A binder for this site faces the problem of holding a long, mostly helical surface on which oily side chains run between charged ones. It has to cover the hydrocarbon while leaving the charges with water or a suitable partner. The target is heat shock factor binding protein 1 from Anaeramoeba flamelloides. Every structure and binding outcome here is a computed prediction, and none is measured.

The target sequence, possibly one domain of the protein, is: MSNNNQQNPEQIAKHVQLLISNMQTQFEQVSNTLNNKVDQMVNKVEHLENLIDSIVERTGITKEEIEEIEKNMK

We start from this 90-residue minibinder: MEEFKEIKEKLKKIAEEEEGGEYNEYIEEIRRTLEELEDMMFELLDIGSVSNGDNPEIKKEVKDIIKELEKRIQDKLVLLIAILKRAKKE

The two are predicted to dock like this:
């Protein structure tokens, strides 16, 4: 098998650097996707909380009554 | 997630009882937002699992974030359901 495909130390180091660079790129892509999704989820949770707070305010039920309700649920 | 299954059933029942009522549009928006959040939570968990890079700490952080958000959502929804029941009694 005369494959003249011997790699010297400099070529091996370049292959390792390319592998590391590819891993970094994949990590950055996953990290960016995760960050975007988490931000979107936090915003939607805040929207949900605001909707609930709006209903609670419209009922006119006082903070003290709310605390009583919470105790009776537990 | 399965943690919201009972609450979603209670909200559906309340939405049916409140059809045409004062709170109906808010309740429907809350139900829709909860469904969207569940879909996003599944998607986020899938990303963490599929990527399964050599960083299990990210995987744990994702689960911790989801658990914290789930607790916030559940606490508010349980309160909402109780408040709506009290408001009906006047």
């Amino acid at each position: 098998m005369s494959n003249n495909n011997q790699q010297n130390p400099e070529q091996i180091a370049k292959h390792v650097q390319l592998l590391i660079s590819n891993m970094q790129t994949q990590f950055e892509q996953v990290s960016n996707t995760l960050n975007n999704k988490v931000d979107q989820m936090v915003n939607k949770v805040e929207h949900l909380e605001n909707l609930i707070d709006s209903i609670v305010e419209r009922t006119g039920i006082t903070k003290e009554e709310i605390e009583e309700i919470e105790k009776n649920m537990k | 997630m399965e943690e919201f299954k009972e609450i979603k059933e209670k909200l559906k029942k309340i939405a049916e009882e409140e059809e045409g009522g004062e709170y109906n549009e808010y309740i429907e928006e809350i139900r829709r937002t909860l469904e969207e959040l569940e879909d996003m939570m599944f998607e986020l968990l899938d990303i963490g699992s599929v990527s399964n890079g050599d960083n299990p700490e990210i995987k744990k952080e994702v689960k911790d974030i989801i658990k914290e958000l789930e607790k916030r959502i559940q606490d508010k929804l349980v309160l909402l359901i109780a408040i709506l029941k009290r408001a009906k009694k006047e």

Its second and third helices lie along the target. Each round makes one or two replacements in the current lead, the best binder so far.

## Round 1: Glu29

We begin with serine in place of Glu29, a second-helix residue that hydrogen-bonds to the target's His47 and rests against its Leu51. The predicted effect is neutral, and the starting design stays. Serine keeps the leucine contact but loses the hydrogen bond, which suggests that the bond contributes little.

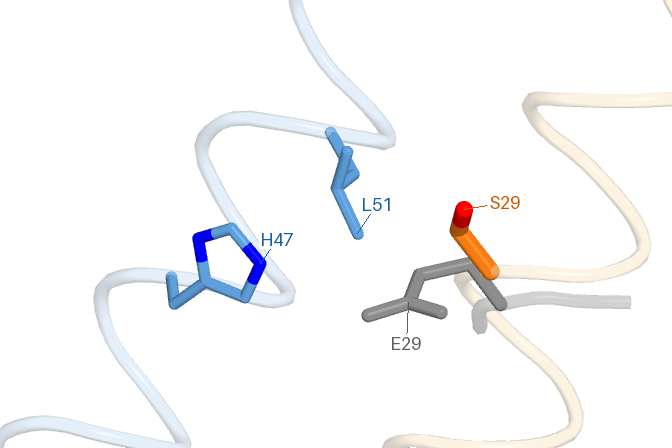
Serine (orange) in place of Glu29 (gray), with target His47 and Leu51 (blue). Here and below, any dashes link polar atoms that lie close in one sampled model; the text counts only contacts that most of the models share.

## Round 2: Arg72

On the third helix we try aspartate in place of Arg72, which lies against target Val45 and forms a salt bridge with target Glu49. Reversing the charge has a negligible predicted effect and is not kept. Aspartate puts a like charge near Glu49, but the binder's Lys76 moves its salt bridge there from target Asp53, perhaps compensating.

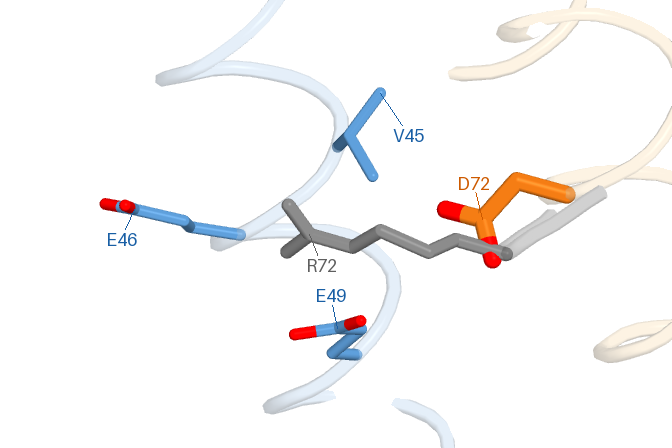
Aspartate in place of Arg72, with target Val45, Glu46 and Glu49.

## Round 3: Arg86

Further along that helix comes leucine in place of Arg86, which touches the target's Ile61 and Ile69 and pairs with its Glu65. Again the predicted effect is neutral, so arginine remains. Leucine reaches only Ile61, so this salt bridge also looks dispensable.

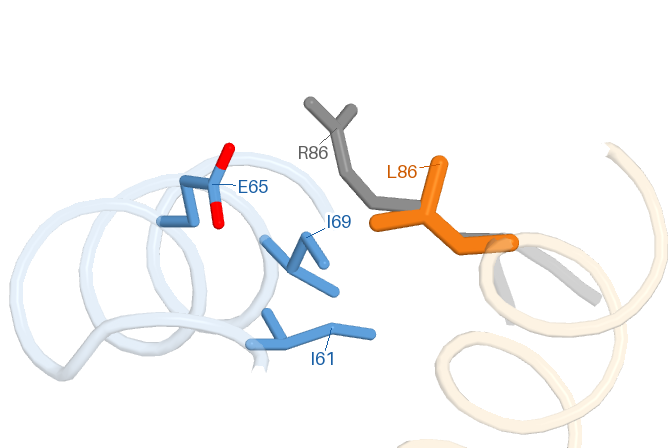
Leucine in place of Arg86, with target Ile61, Glu65 and Ile69.

## Round 4: Arg72

Now consider phenylalanine in place of Arg72, the partner of target Val45 and Glu49. The current lead stands, with no appreciable predicted effect. The ring lies against both residues without a salt bridge. Since basic, acidic and aromatic side chains fare alike, this position appears permissive.

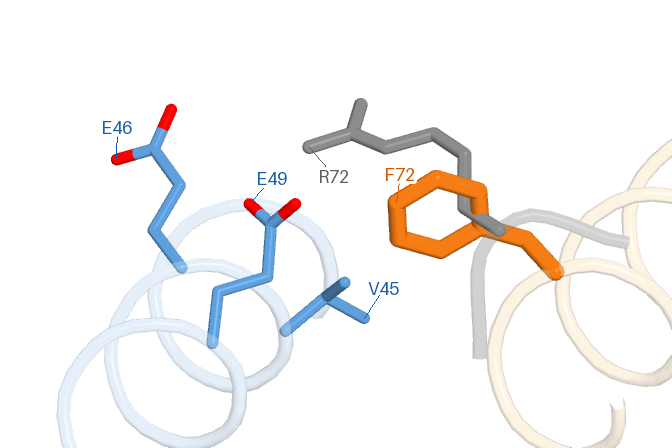
Phenylalanine in place of Arg72, with target Val45, Glu46 and Glu49.

## Round 5: Glu43

On the second helix we put leucine in place of Glu43, which forms a salt bridge with target Lys37. The predicted effect is negligible, and glutamate stays. Leucine only grazes the lysine. Exposed ion pairs compete with water, which may be why losing this one costs so little.

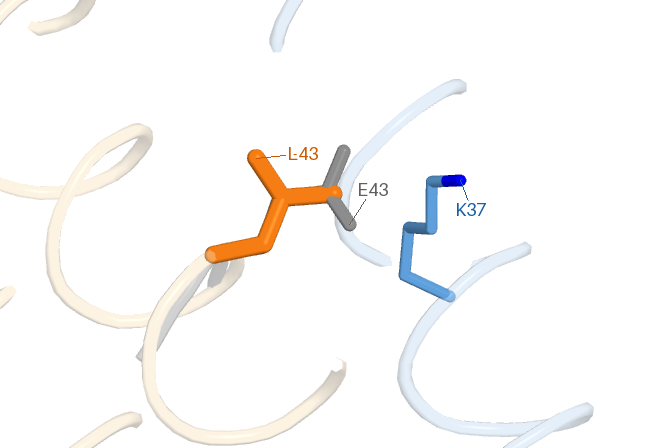
Leucine in place of Glu43, with target Lys37.

## Round 6: Ile27 and Leu79

This round combines valine in place of Ile27, which brushes target Ile55 from the second helix, with glutamate in place of Leu79, which rests on target Glu70 from the third. The predicted effect is strongly negative, and both are dropped. No reliable arrangement of the complex emerges, so there are no new contacts to read. Repulsion between the new glutamate and Glu70 is plausible, as is poorer packing within the binder, but neither replacement is tested alone.

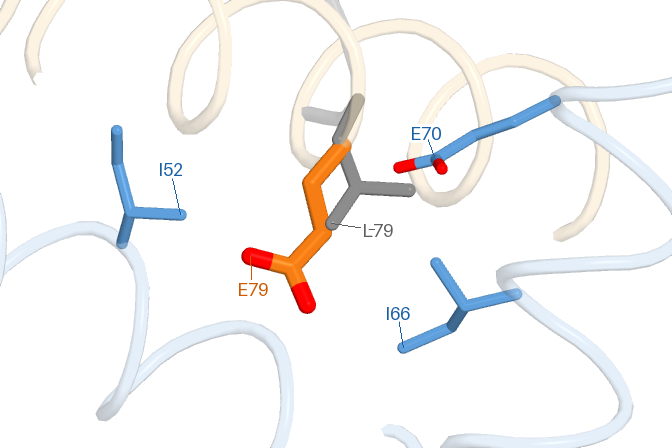
Glutamate in place of Leu79, with target Ile52, Ile66 and Glu70.

## Round 7: Ala87

Near the end of the third helix we try lysine in place of Ala87, which sits against target Thr59. The predicted effect is positive, and this becomes the current lead. Lysine keeps that contact and hydrogen-bonds to the threonine's backbone. The likely advantage is reach, since a long side chain can bring a donor to a carbonyl that alanine cannot serve. New polar contacts from binder Tyr26 to target Arg58 and from binder Arg86 to target Glu68 may also help.

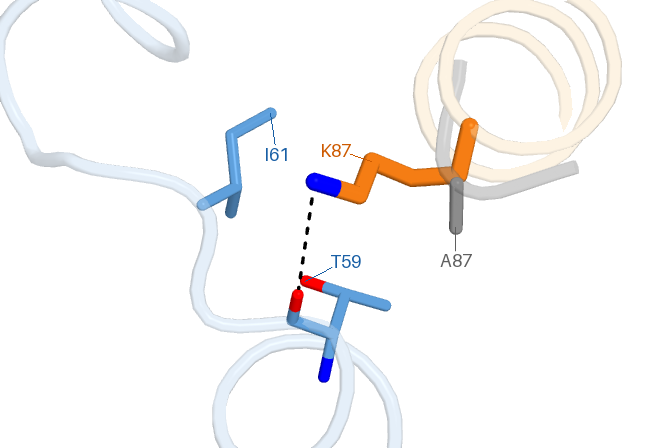
Lysine in place of Ala87, with target Thr59 and Ile61.

## Round 8: Glu36 and Val78

Next we have arginine in place of Glu36, which pairs with target Lys44 from the second helix, and aspartate in place of Val78, which touches target Met73 from the third. Together they have a positive predicted effect, and both join Lys87 in the current lead. Arginine gives up the salt bridge and approaches the like charge of target Lys37, while aspartate still touches Met73. Those contacts do not explain the gain, though new packing elsewhere, such as binder Leu34 against target Leu48, may contribute.

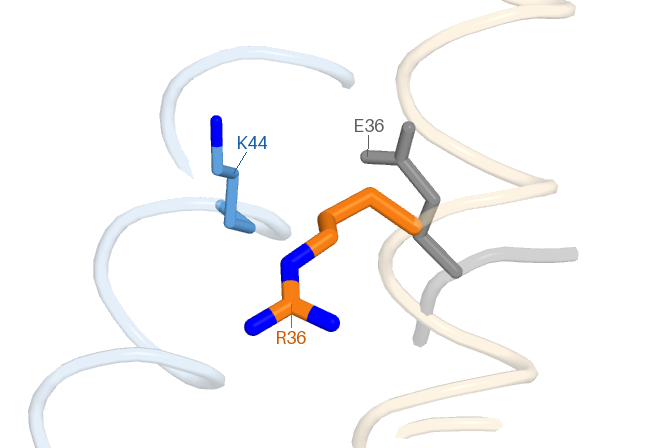
Arginine in place of Glu36, with target Lys44.

## Round 9: Gly48

Here we put alanine in place of Gly48, a second-helix residue with no consistent target contact. The predicted effect is neutral, so glycine stays. The added methyl just brushes target Leu34, probably too lightly to matter.

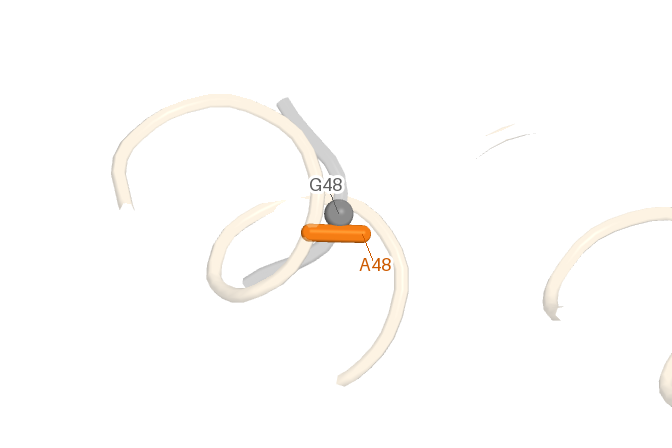
Alanine in place of Gly48, with no target residue near enough to draw.

## Round 10: Met40 and Gly48

Alanine in place of Gly48 returns, now with isoleucine in place of Met40, which meets target Gln40 and Met41 from the same helix. The pair has no appreciable predicted effect and is set aside. Alanine again grazes target Leu34, and isoleucine adds target Lys37 and Lys44 to its neighbors. However, binder Leu44 loses target Met41, so the packing may simply be redistributed.

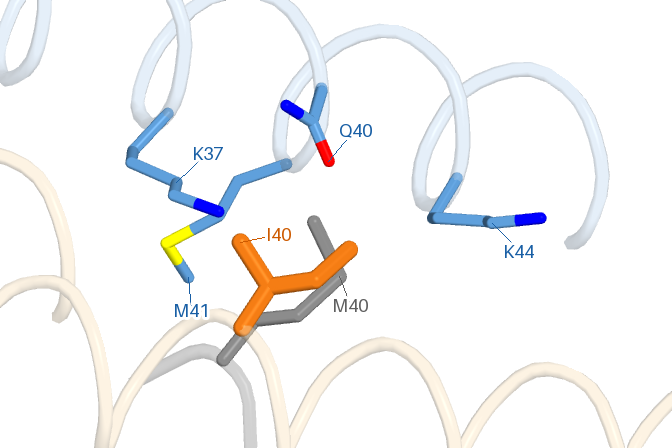
Isoleucine in place of Met40, with target Lys37, Gln40, Met41 and Lys44.

## Round 11: Arg36

Glutamate in place of Arg36, which sits near target Lys37, undoes half of round 8. The predicted effect is neutral, and the current lead keeps arginine. The salt bridge to target Lys44 returns without evident benefit. Because this variant retains Asp78 and fares about as well, the earlier gain probably belongs to the aspartate.

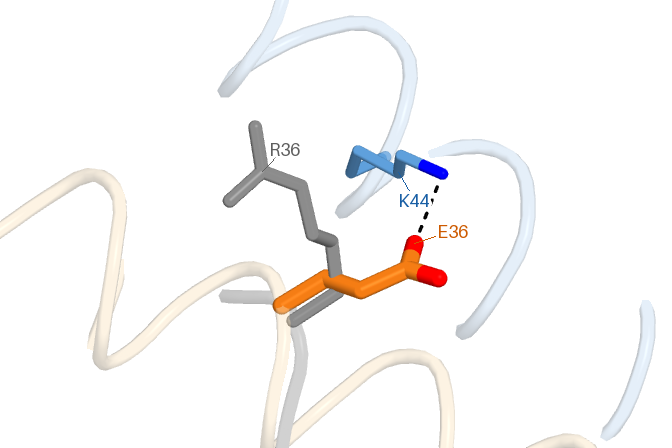
Glutamate in place of Arg36, with target Lys44.

## Round 12: Asn52

In the loop between the two contacting helices we try phenylalanine in place of Asn52, which has no lasting partner on the target. With a negligible predicted effect, it is not adopted. The ring does settle against target Phe27 and Val30, but packing from a peripheral loop may add little.

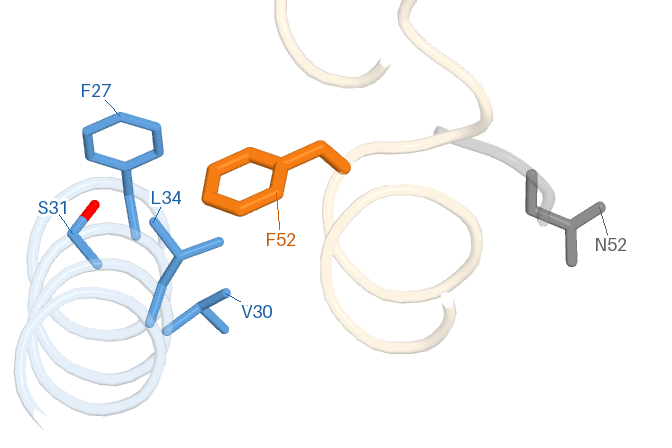
Phenylalanine in place of Asn52, the old binder overlaid on the new pose, with target Phe27, Val30, Ser31 and Leu34.

## Round 13: Asn52 and Glu90

We repeat phenylalanine in place of Asn52 and add glutamine in place of Glu90, the binder's terminal residue, whose charge lies near target Glu65. The predicted effect is neutral, and neither is kept. The ring finds the same partners, while glutamine makes no stable contact. Any repulsion at this chain end is presumably weak.

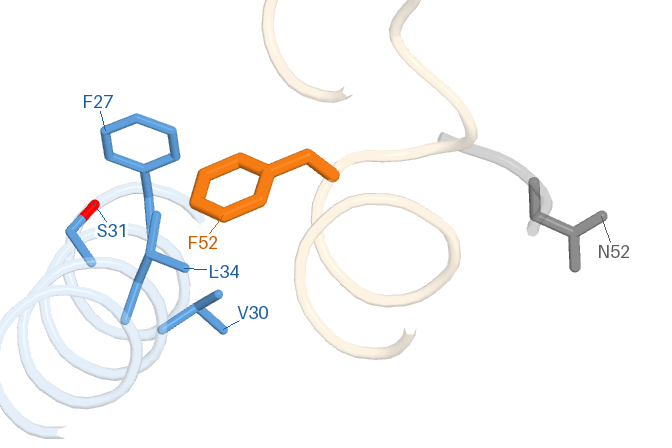
Phenylalanine in place of Asn52, with target Phe27, Val30, Ser31 and Leu34 and the old binder superimposed on the new pose.

## Round 14: Tyr26 and Leu80

Now we put glutamine in place of Tyr26 and glutamine in place of Leu80. The tyrosine covers target Ser54, Ile55 and Arg58 from the second helix, and the leucine meets target Ile52 and Ile55 from the third. A large negative predicted effect rules the pair out. Binder Gln26 only skims Ser54 and Ile55, and binder Gln80 retains just Ile52. Uncovering the target's Ile55 from both sides is a likely cause, though we cannot divide the blame.

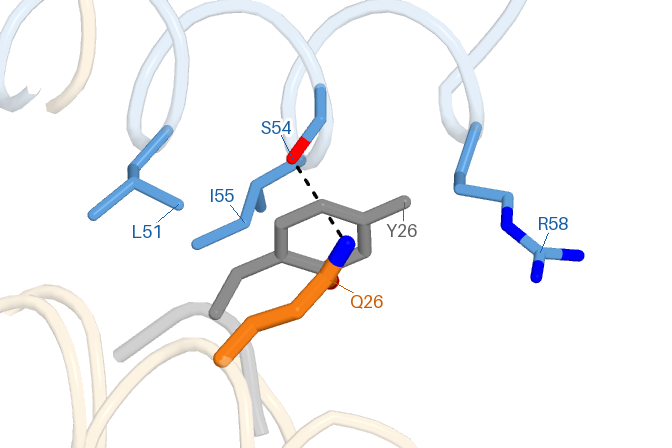
Glutamine in place of Tyr26, with target Leu51, Ser54, Ile55 and Arg58.

## Round 15: Leu84 and Arg86

The third helix receives valine in place of Leu84, which lightly touches target Ile55 and Thr59, and lysine in place of Arg86, which contacts target Ile61, Glu65 and Ile69. The predicted effect is negative, so the current lead holds. Valine has no consistent target contact, and lysine keeps Ile61 and the salt bridge but loses Ile69. Since position 86 tolerates leucine in round 3, suspicion falls on valine, which is shorter than leucine and less suited to helices.

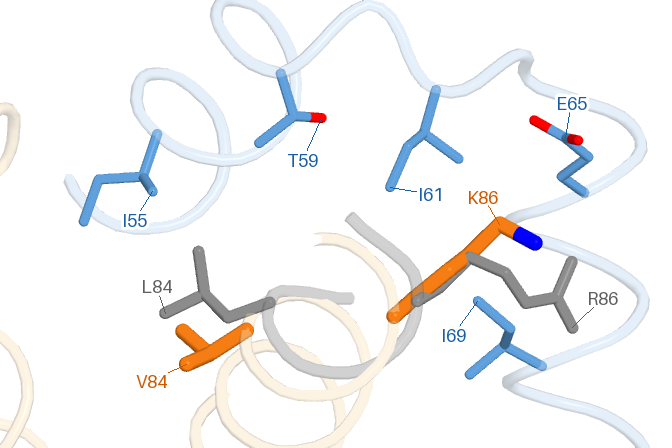
Valine in place of Leu84 and lysine in place of Arg86, with target Ile55, Thr59, Ile61, Glu65 and Ile69.

## Round 16: Leu80

Next is alanine in place of Leu80, the neighbor of target Ile52 and Ile55. Its predicted effect is negative, and leucine stays. Alanine scarcely reaches target Ile52 and Val56, and binder Lys87 loses its hydrogen bond to the target backbone. Like glutamine, alanine gives up Ile55, suggesting that this position needs both bulk and hydrophobicity.

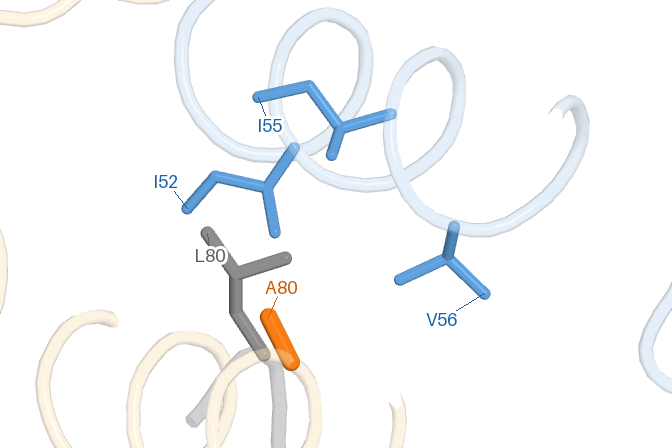
Alanine in place of Leu80, with target Ile52, Ile55 and Val56.

## Round 17: Leu77

One helical turn earlier we try valine in place of Leu77, which also lies against target Ile52. Here the predicted effect is neutral, leaving the current lead unchanged. Valine makes only a glancing contact, but binder Lys76 and Leu80 still cover that isoleucine, which may suffice.

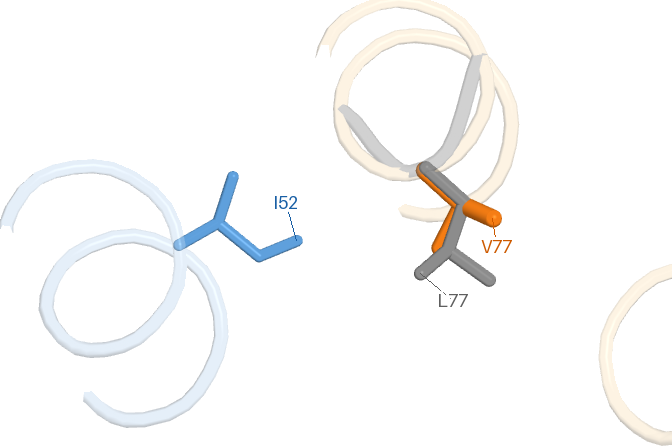
Valine in place of Leu77, with target Ile52.

## Round 18: Glu22 and Arg86

Proline in place of Glu22, a loop residue that grazes target Arg58, accompanies lysine in place of Arg86, the partner of target Ile61, Glu65 and Ile69. Their predicted effect is negligible, and neither is adopted. Proline still grazes Arg58, and lysine keeps all of arginine's partners. This points again to valine as the trouble in round 15, without isolating it.

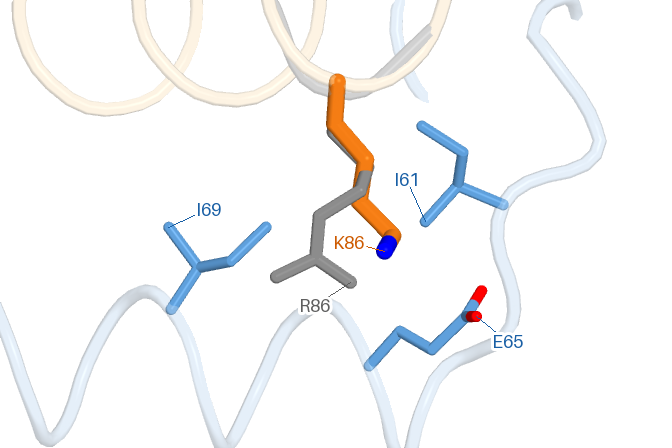
Lysine in place of Arg86, with target Ile61, Glu65 and Ile69.

## What the target asks of a binder

The best design is that of round 8, with arginine in place of Glu36, aspartate in place of Val78 and lysine in place of Ala87. Against the start, their predicted effect is positive.

Its sequence is: MEEFKEIKEKLKKIAEEEEGGEYNEYIEEIRRTLERLEDMMFELLDIGSVSNGDNPEIKKEVKDIIKELEKRIQDKLDLLIAILKRKKKE

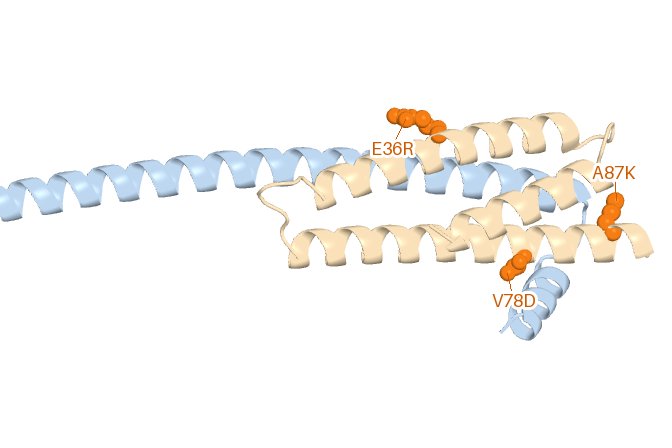
The whole final complex, with the target pale blue, the binder pale orange and the side chains that differ from the start as orange spheres.

The predictions favor a continuous hydrophobic face across two helices. In the modelled complex, binder Leu37, Met40, Leu44, Leu69 and Ile73 cover the target from Leu34 to Leu48, although most of them go untested. The clearest evidence concerns target Ile52 and Ile55, where the predictions favor a bulky nonpolar residue at binder position 80. Paired replacements suggest, less firmly, keeping the binder's aromatic Tyr26 and aliphatic Ile27, Leu79 and Leu84.

They also favor lysine at binder position 87, able to reach the backbone of target Thr59, and probably aspartate at binder position 78, for reasons that remain unclear. Salt bridges from binder positions 36, 43, 72 and 86 appear individually expendable, and extra packing at 48 or 52 brings no predicted gain. What the predictions chiefly discourage is shrinking the side chains around the target's Ile55 or making them polar.